A nanobody on the serine-tipped helix of an anti-sigma factor antagonist

The target site centers on a serine at the start of a helix, and in the starting design five binder residues crowd around it. Next to it on the same helix is an arginine, a long, positively charged side chain that can stack against greasy groups or pair with acidic ones. Farther out lies a patch of small, nonpolar residues. A good binder has to satisfy all three features at once. The target is an anti-sigma factor antagonist from Actinomycetota, and the binder is a nanobody, which makes contact through three loops, CDR1, CDR2 and CDR3.

Target sequence: MTRAGDLEVRVEPSAHGDATVVRVDGDLDMATSPELEEALEGADVRKRVVIDLSGCTFLDSSAVRALVATARAAESAGGEVVLVTRDPGILRVLEIASVEMMLPVHDSVELASVTPEP
Starting nanobody: QVQLVESGGGSVQAGGSLRLSCAASGSPLLDYPLGWFRQAPGKEREGVAALIAFLDITYYANSVKGRFTVSLDNAKNTVYLQMNSLKPEDTALYYCAATSGLPPDMLEPGNYAYWGQGTQVTVSA

This is the structural model for those sequences.
Amino acid sequence: MTRAGDLEVRVEPSAHGDATVVRVDGDLDMATSPELEEALEGADVRKRVVIDLSGCTFLDSSAVRALVATARAAESAGGEVVLVTRDPGILRVLEIASVEMMLPVHDSVELASVTPEP
Amino acid sequence: QVQLVESGGGSVQAGGSLRLSCAASGSPLLDYPLGWFRQAPGKEREGVAALIAFLDITYYANSVKGRFTVSLDNAKNTVYLQMNSLKPEDTALYYCAATSGLPPDMLEPGNYAYWGQGTQVTVSA
């Protein structure tokens, strides 16, 4: 189990796509967001990175900054960053930050993990 | 925990300029939504300008648009409010503020958790 805020961050290859899945369980606040930032710094942004926030109900501004920084790095490297969440609170934060075009949101890891067919 | 200290207030004639500073310790301001607020005697505290630096997004009250500019110097961990074309109605105690969330109204004082003690701005006719 995680400590402060009970956060757990795992980095896994996707089951079917050429993607990396970063799964977050717990809330991202000032005490816990550095763990997400560290995991994202290690992700191969030349490929698709799926950030699964399905187990997350709170996202602070420092966590949004880390997501934005990763998306910008992926754009520069030819990759892509996508999010997975259905939580209304998380979706509201992303809307307020106006980042939906930069960080596309999917309902499931399966949908987020596949490369679109040409 | 962030601690905020404002400076740069003073007296100026109408049409003049002032730059307020808000230096922070404890946490980097780049990570936080930042706001400037003011309160004139007998009035409620109102939002003036706000900034989400990592998104390059700024917000201004209609009464100050085109006259005031908010910015962050990340190296100095200091947020600024450049106030030009000052009017007597700009006279107030000015506060800087920060919060860790992303609130729906960046100019609403109730959405901010960390506050400075304020610096006085007085604009004479």

Numbering runs sequentially along each chain. The serine is the target's Ser61, the arginine is its Arg65, and the nonpolar patch includes its Val64, Val68, Val93, Ile96 and Ala97. Nothing described here has been made or tested in a laboratory; structures and binding effects alike are computed. Each variant is compared with the best design so far, which at first is the starting nanobody.

The first variant carries Asp31Asn, in CDR1. Predicted binding is unchanged, so Asp31 stays. The aspartate's backbone hydrogen-bonds to the target's Ser61, while its side chain packs on Ser62 and Arg65 and forms a salt bridge with Arg65. Asparagine keeps the packing and the backbone bond, and replaces the salt bridge with a hydrogen bond. The two side chains are nearly the same size, which may be why the swap is tolerated.

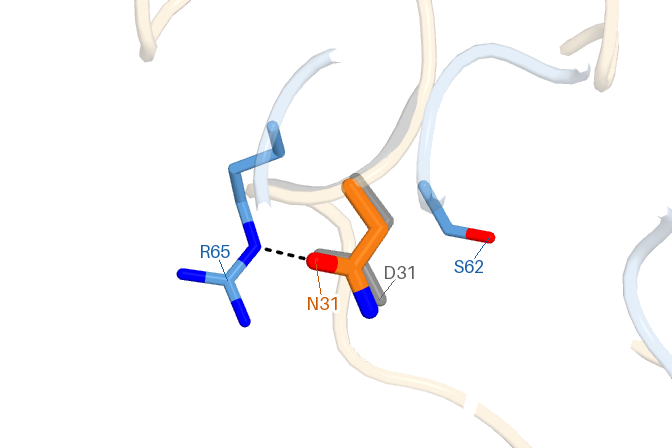
Asp31Asn beside the target's Ser62 and Arg65, with the old side chain in gray, the new one in orange and the target in blue. Here and below, any dashes link polar atoms that lie close in one sampled model; the discussion ignores those that don't recur across predictions.

Leu102Pro, in CDR3, is expected to reduce affinity strongly, and Leu102 is kept. The leucine packs on the target's Ser61, Val64 and Val93. With proline, the model no longer settles on a trustworthy placement, so there are no new contacts to read. Proline's smaller, stiffer ring probably fills this nonpolar spot less well.

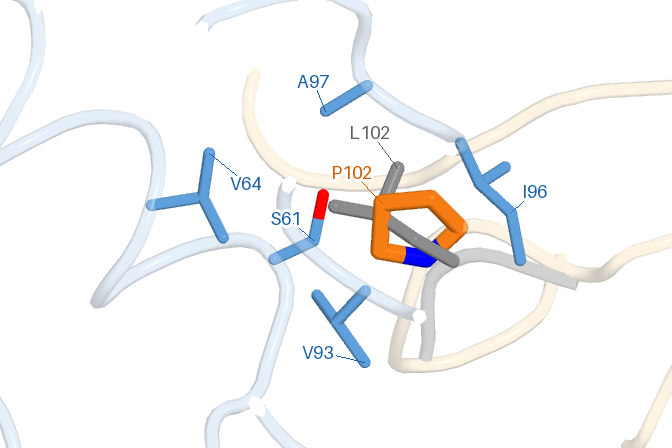
Leu102Pro near the target's Ser61, Val64, Val93, Ile96 and Ala97.

With Ser100Arg, also in CDR3, predicted binding is reduced, and the serine remains. Ser100 works through its backbone, which hydrogen-bonds to the target's Ser61, including that residue's own backbone. The arginine variant has no reliable predicted pose. A plausible reason is size: a long side chain may not fit where the two chains run this close.

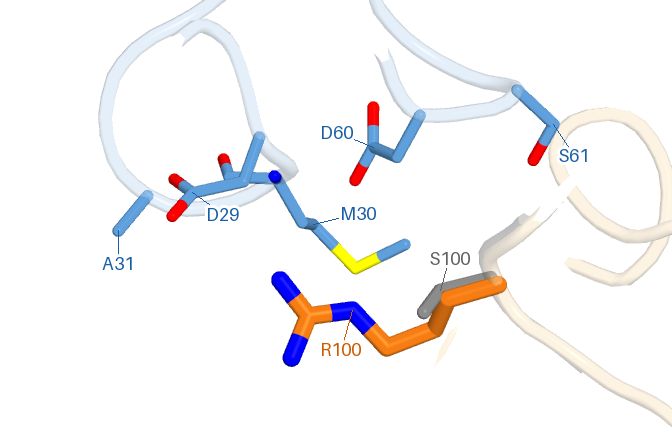
Ser100Arg near the target's Asp29, Met30, Ala31, Asp60 and Ser61.

Position 31 comes up again with Asp31Leu. Affinity is expected to fall sharply, and the aspartate stays in place. Leucine is similar in bulk but nonpolar, so its side chain can offer the target's Arg65 neither a salt bridge nor a hydrogen bond. That loss likely matters, although the binding pose is too uncertain to show what replaces it.

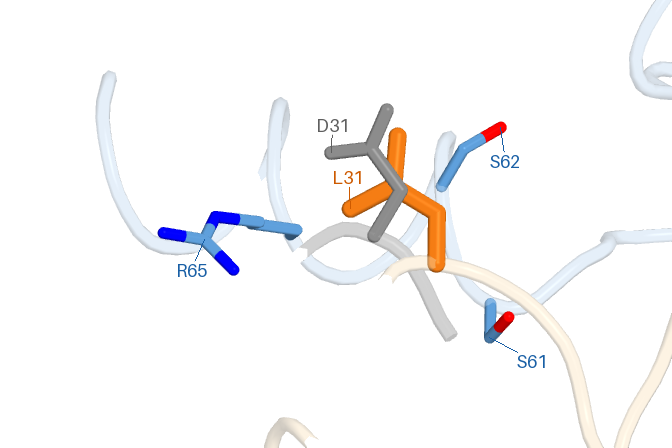
Asp31Leu beside the target's Ser61, Ser62 and Arg65.

Phe54Leu, in CDR2, gives a large predicted loss of binding and is not adopted. Phe54 packs on the target's Ser61, Val64 and Arg65, and its backbone hydrogen-bonds to Arg72. Leucine is still greasy, but it is smaller and lacks the flat aromatic ring, which may leave this junction underfilled. The model cannot place the variant with confidence.

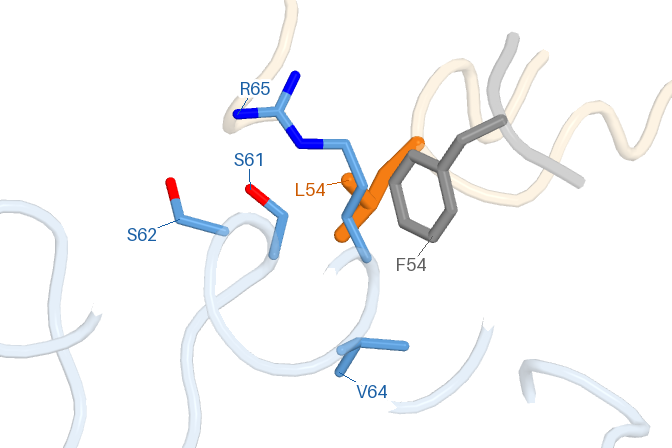
Phe54Leu near the target's Ser61, Ser62, Val64 and Arg65.

Tyr32Asn, in CDR1, is expected to reduce affinity, so the tyrosine is retained. Tyr32 packs on the target's Met30. Asparagine gives that up for a slight touch on Ser61, and the binder's Phe54 and Leu102 both lose their packing on Ser61 as well. A short polar side chain is probably a poor substitute for an aromatic ring against methionine.

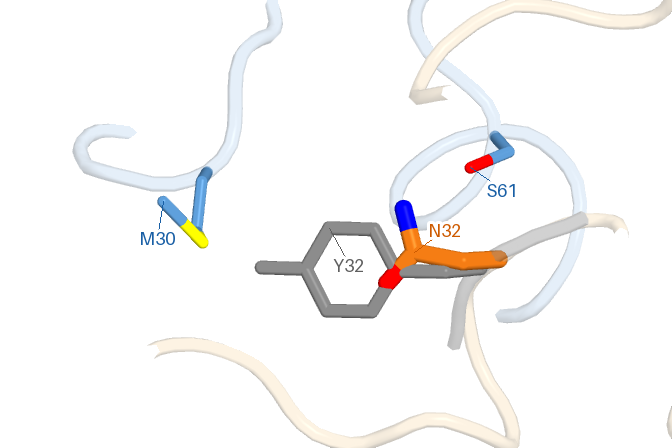
Tyr32Asn near the target's Met30 and Ser61.

Ile57Arg, in CDR2, is expected to enhance affinity strongly, and it becomes part of the best design so far. Isoleucine only grazes the target's Ala97. The arginine side chain hydrogen-bonds to the backbone of Ala97 and Ser98, and the neighboring Asp56 of the binder gains a salt bridge with the target's Arg72. Leu102 loses its packing on Val93, evidently a price worth paying. The likely benefit is reach combined with polarity, since isoleucine cannot make such hydrogen bonds.

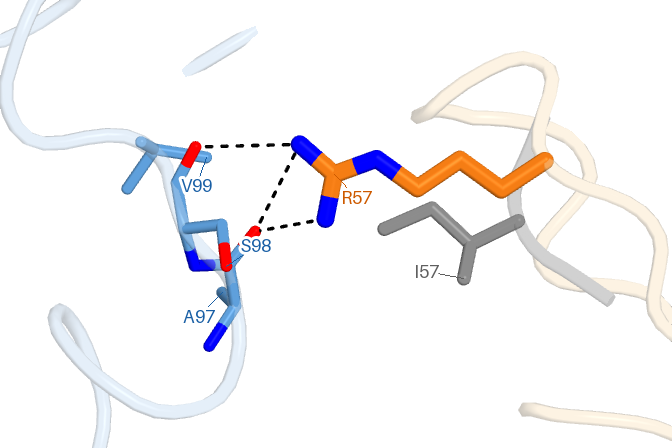
Ile57Arg near the target's Ala97, Ser98 and Val99.

Arg57Gln changes that same position. Predicted binding is strongly reduced, and Arg57 is kept. Glutamine is polar too, but it makes only light contact with the target's Ala97 and Ser98, without the hydrogen bonds. The binder's Asp31 also loses packing on Met30. Glutamine is shorter and uncharged, and either difference could contribute.

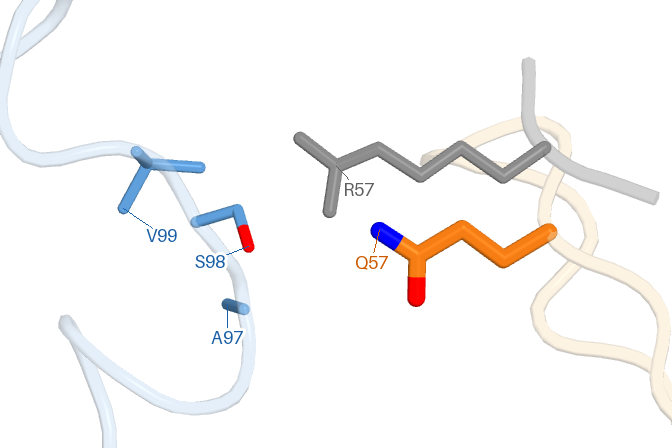
Arg57Gln near the target's Ala97, Ser98 and Val99.

Asp31Asn now returns, this time alongside Arg57. Predicted binding is improved, and the mutation is carried forward. Asparagine keeps the backbone hydrogen bond to the target's Ser61 and the packing on Met30 and Ser62. It loses the packing on Arg65, and a hydrogen bond takes the place of the salt bridge. On paper that looks like a small loss, so the contacts do not explain the gain. The same swap was neutral before Arg57 was present, which suggests that its value depends on its surroundings.

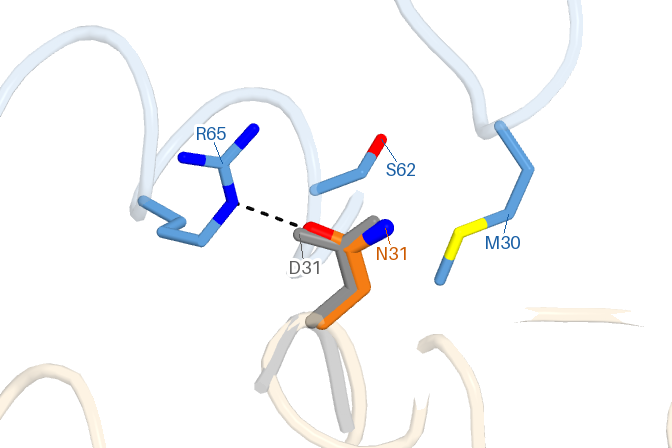
Asp31Asn, in the design carrying Arg57, beside the target's Met30, Ser62 and Arg65.

Leu102Gly removes the CDR3 leucine's side chain altogether. Affinity is expected to drop steeply, and Leu102 stays. In the current best design it packs on the target's Ser61 and Val64. Glycine has nothing to put there, and no dependable pose emerges. As with proline, the missing leucine bulk is the simplest explanation.

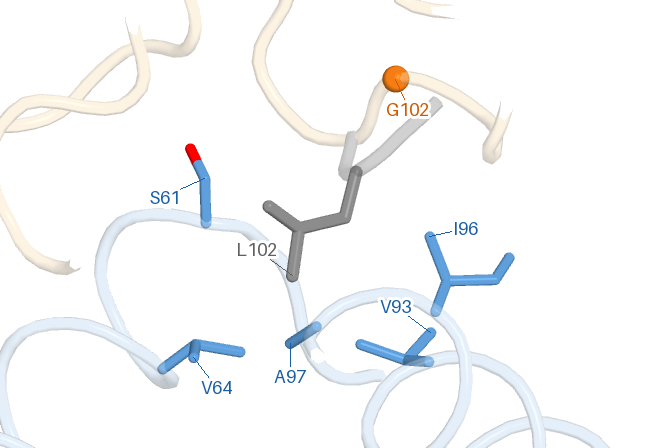
Leu102Gly, laid onto the earlier design's pose, near the target's Ser61, Val64, Val93, Ile96 and Ala97.

Tyr32Asn, tried again in the improved design, brings a large predicted loss, so Tyr32 remains. The packing on the target's Met30 again gives way to a faint touch on Ser61, and this time the binder's Asn31 loses its own hold on Met30. With both neighbors off the methionine, that corner is probably left poorly covered.

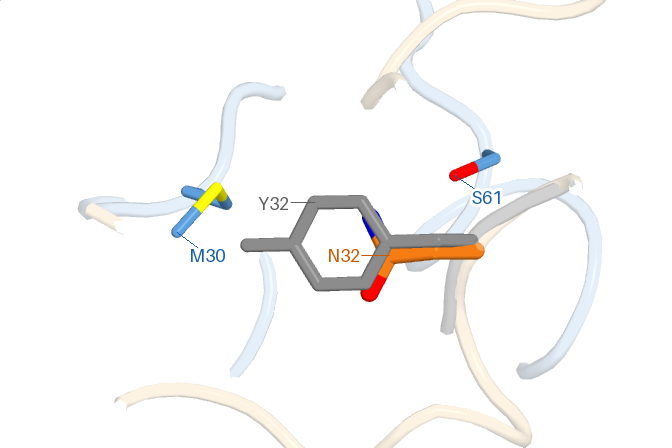
Tyr32Asn, in the design carrying Asn31 and Arg57, near the target's Met30 and Ser61.

Phe54Asp puts an acidic side chain in the middle of CDR2's contact. Predicted binding is strongly reduced, and the phenylalanine stays. A negative charge near the target's Arg65 might sound attractive, but aspartate is small and polar where phenylalanine packs on Ser61, Val64 and Arg65. Charge attraction apparently does not make up for the lost ring, though no confident structure shows the outcome directly.

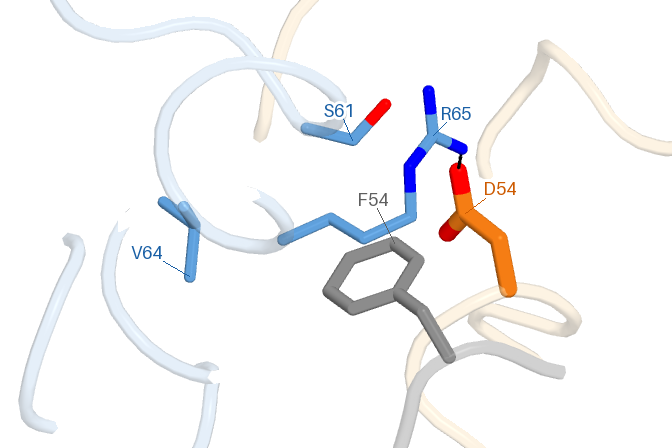
Phe54Asp near the target's Ser61, Val64 and Arg65.

Pro103Tyr, in CDR3, is expected to enhance affinity, and it joins the best design so far. The contacts offer little reason. Both proline and tyrosine only brush the target's Ile96, and the binder's Leu55 even loses its packing on Val68. The gain is best treated as a prediction without a visible cause.

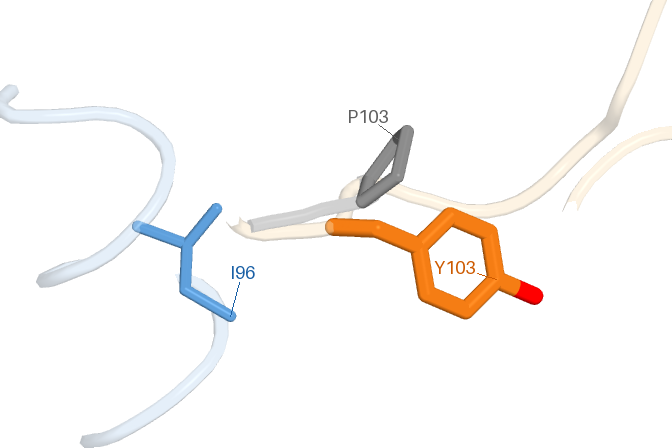
Pro103Tyr near the target's Ile96.

Ser100Tyr is predicted to weaken binding greatly, so Ser100 is left alone. The tyrosine packs on the target's Phe58, and the backbone hydrogen bonds to Ser61 survive. Yet the binder's Arg57 loses its hydrogen bond to the backbone of Ser98. As with arginine at this position, the side chain may simply be too bulky, so that a new contact comes at the expense of the wider fit.

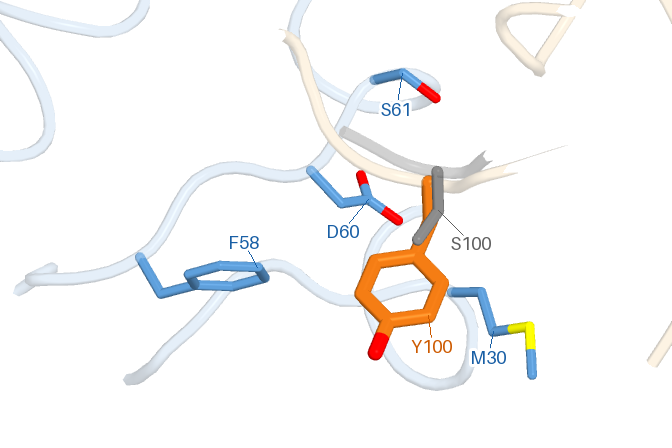
Ser100Tyr near the target's Met30, Phe58, Asp60 and Ser61.

Phe54Leu is examined once more, now with Asn31, Arg57 and Tyr103 in place. The predicted loss is again large, and Phe54 is kept. The phenylalanine's contacts are the same as at the start, and leucine again yields no pose worth trusting. The improvements elsewhere do not compensate for the missing aromatic ring.

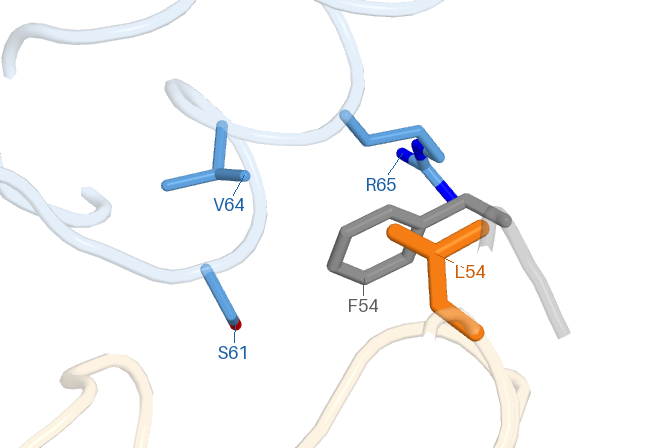
Phe54Leu, in the design carrying Asn31, Arg57 and Tyr103, near the target's Ser61, Val64 and Arg65.

Leu30Gly, in CDR1, is expected to reduce affinity strongly, and the leucine is retained. Leu30 packs on the target's Arg65, while glycine hardly meets it. The binder's Asn31 picks up packing on Arg65 but loses Ser62, and Arg57 loses its hydrogen bond to Ser98. Removing a nonpolar side chain probably uncovers part of the arginine.

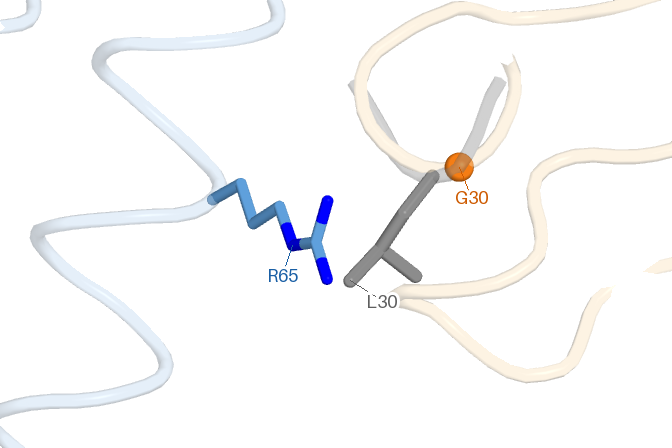
Leu30Gly beside the target's Arg65.

Leu55Tyr, in CDR2, leads to a sharp fall in predicted binding, so Leu55 stays. The leucine packs on the target's Ala97. Tyrosine is larger and carries a polar hydroxyl, and it may be too big for this spot, but without a confident pose that remains a guess.

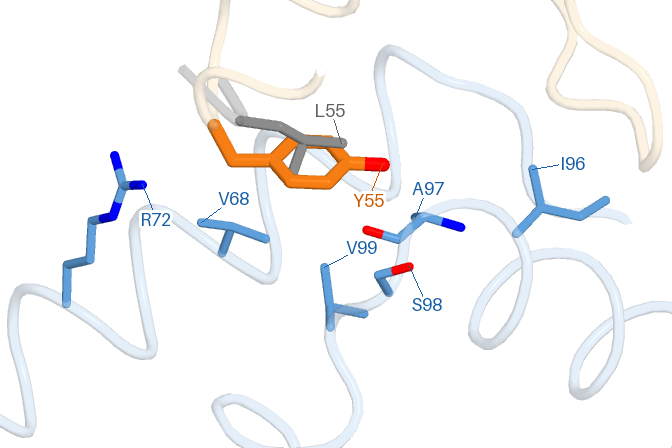
Leu55Tyr near the target's Val68, Arg72, Ile96, Ala97, Ser98 and Val99.

Pro104Leu, in CDR3, leaves predicted binding about where it was, and the proline is kept. Both side chains pack on the target's Ile96. Both are nonpolar, which is probably enough for this contact.

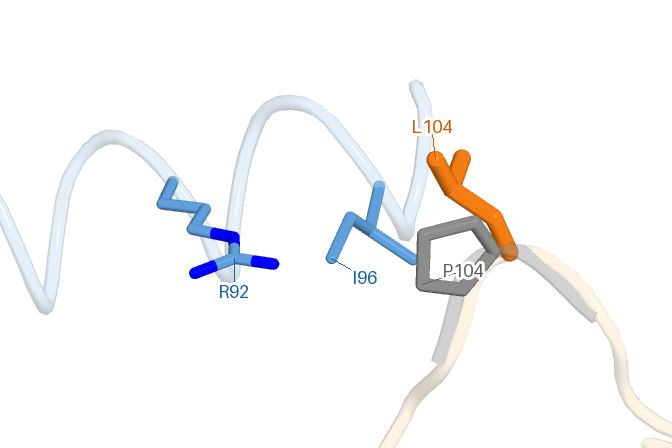
Pro104Leu near the target's Arg92 and Ile96.

The overall best design therefore carries Asp31Asn, Ile57Arg and Pro103Tyr, and its predicted binding is far better than that of the starting nanobody.

Final nanobody: QVQLVESGGGSVQAGGSLRLSCAASGSPLLNYPLGWFRQAPGKEREGVAALIAFLDRTYYANSVKGRFTVSLDNAKNTVYLQMNSLKPEDTALYYCAATSGLYPDMLEPGNYAYWGQGTQVTVSA

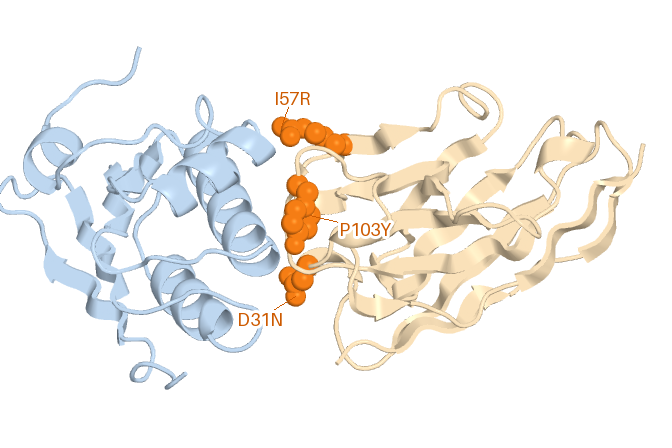
The whole final complex, with the target in pale blue, the nanobody in pale orange and the side chains changed from the start as orange spheres.

What does this target want from a binder? Around Ser61 and Arg65, the predictions favor a phenylalanine at position 54, where neither a smaller greasy residue nor an acidic one will do, and leucines at 30 and 102, where cutting back the side chain is costly. Position 31 needs a polar side chain that can bond to Arg65. Asparagine equals aspartate in the starting design and beats it once Arg57 is present, while leucine fails. Tyrosine at 32 covers Met30, and asparagine does not replace it.

At position 100, the backbone does the work against Ser61, so a small serine is favored and bulky side chains are best avoided. Toward Ala97 and Ser98, arginine at 57 gives the largest predicted gain by bonding to the target's backbone, and neither isoleucine nor glutamine matches it. Leucine suits position 55 better than tyrosine. Against Ile96, position 104 accepts either proline or leucine. Tyrosine at 103 is favored over proline, but for reasons the contacts do not reveal. The broader lesson is to protect the nonpolar and aromatic anchors, add polar reach where the target's backbone is open to it, and retest a neutral mutation when its surroundings change.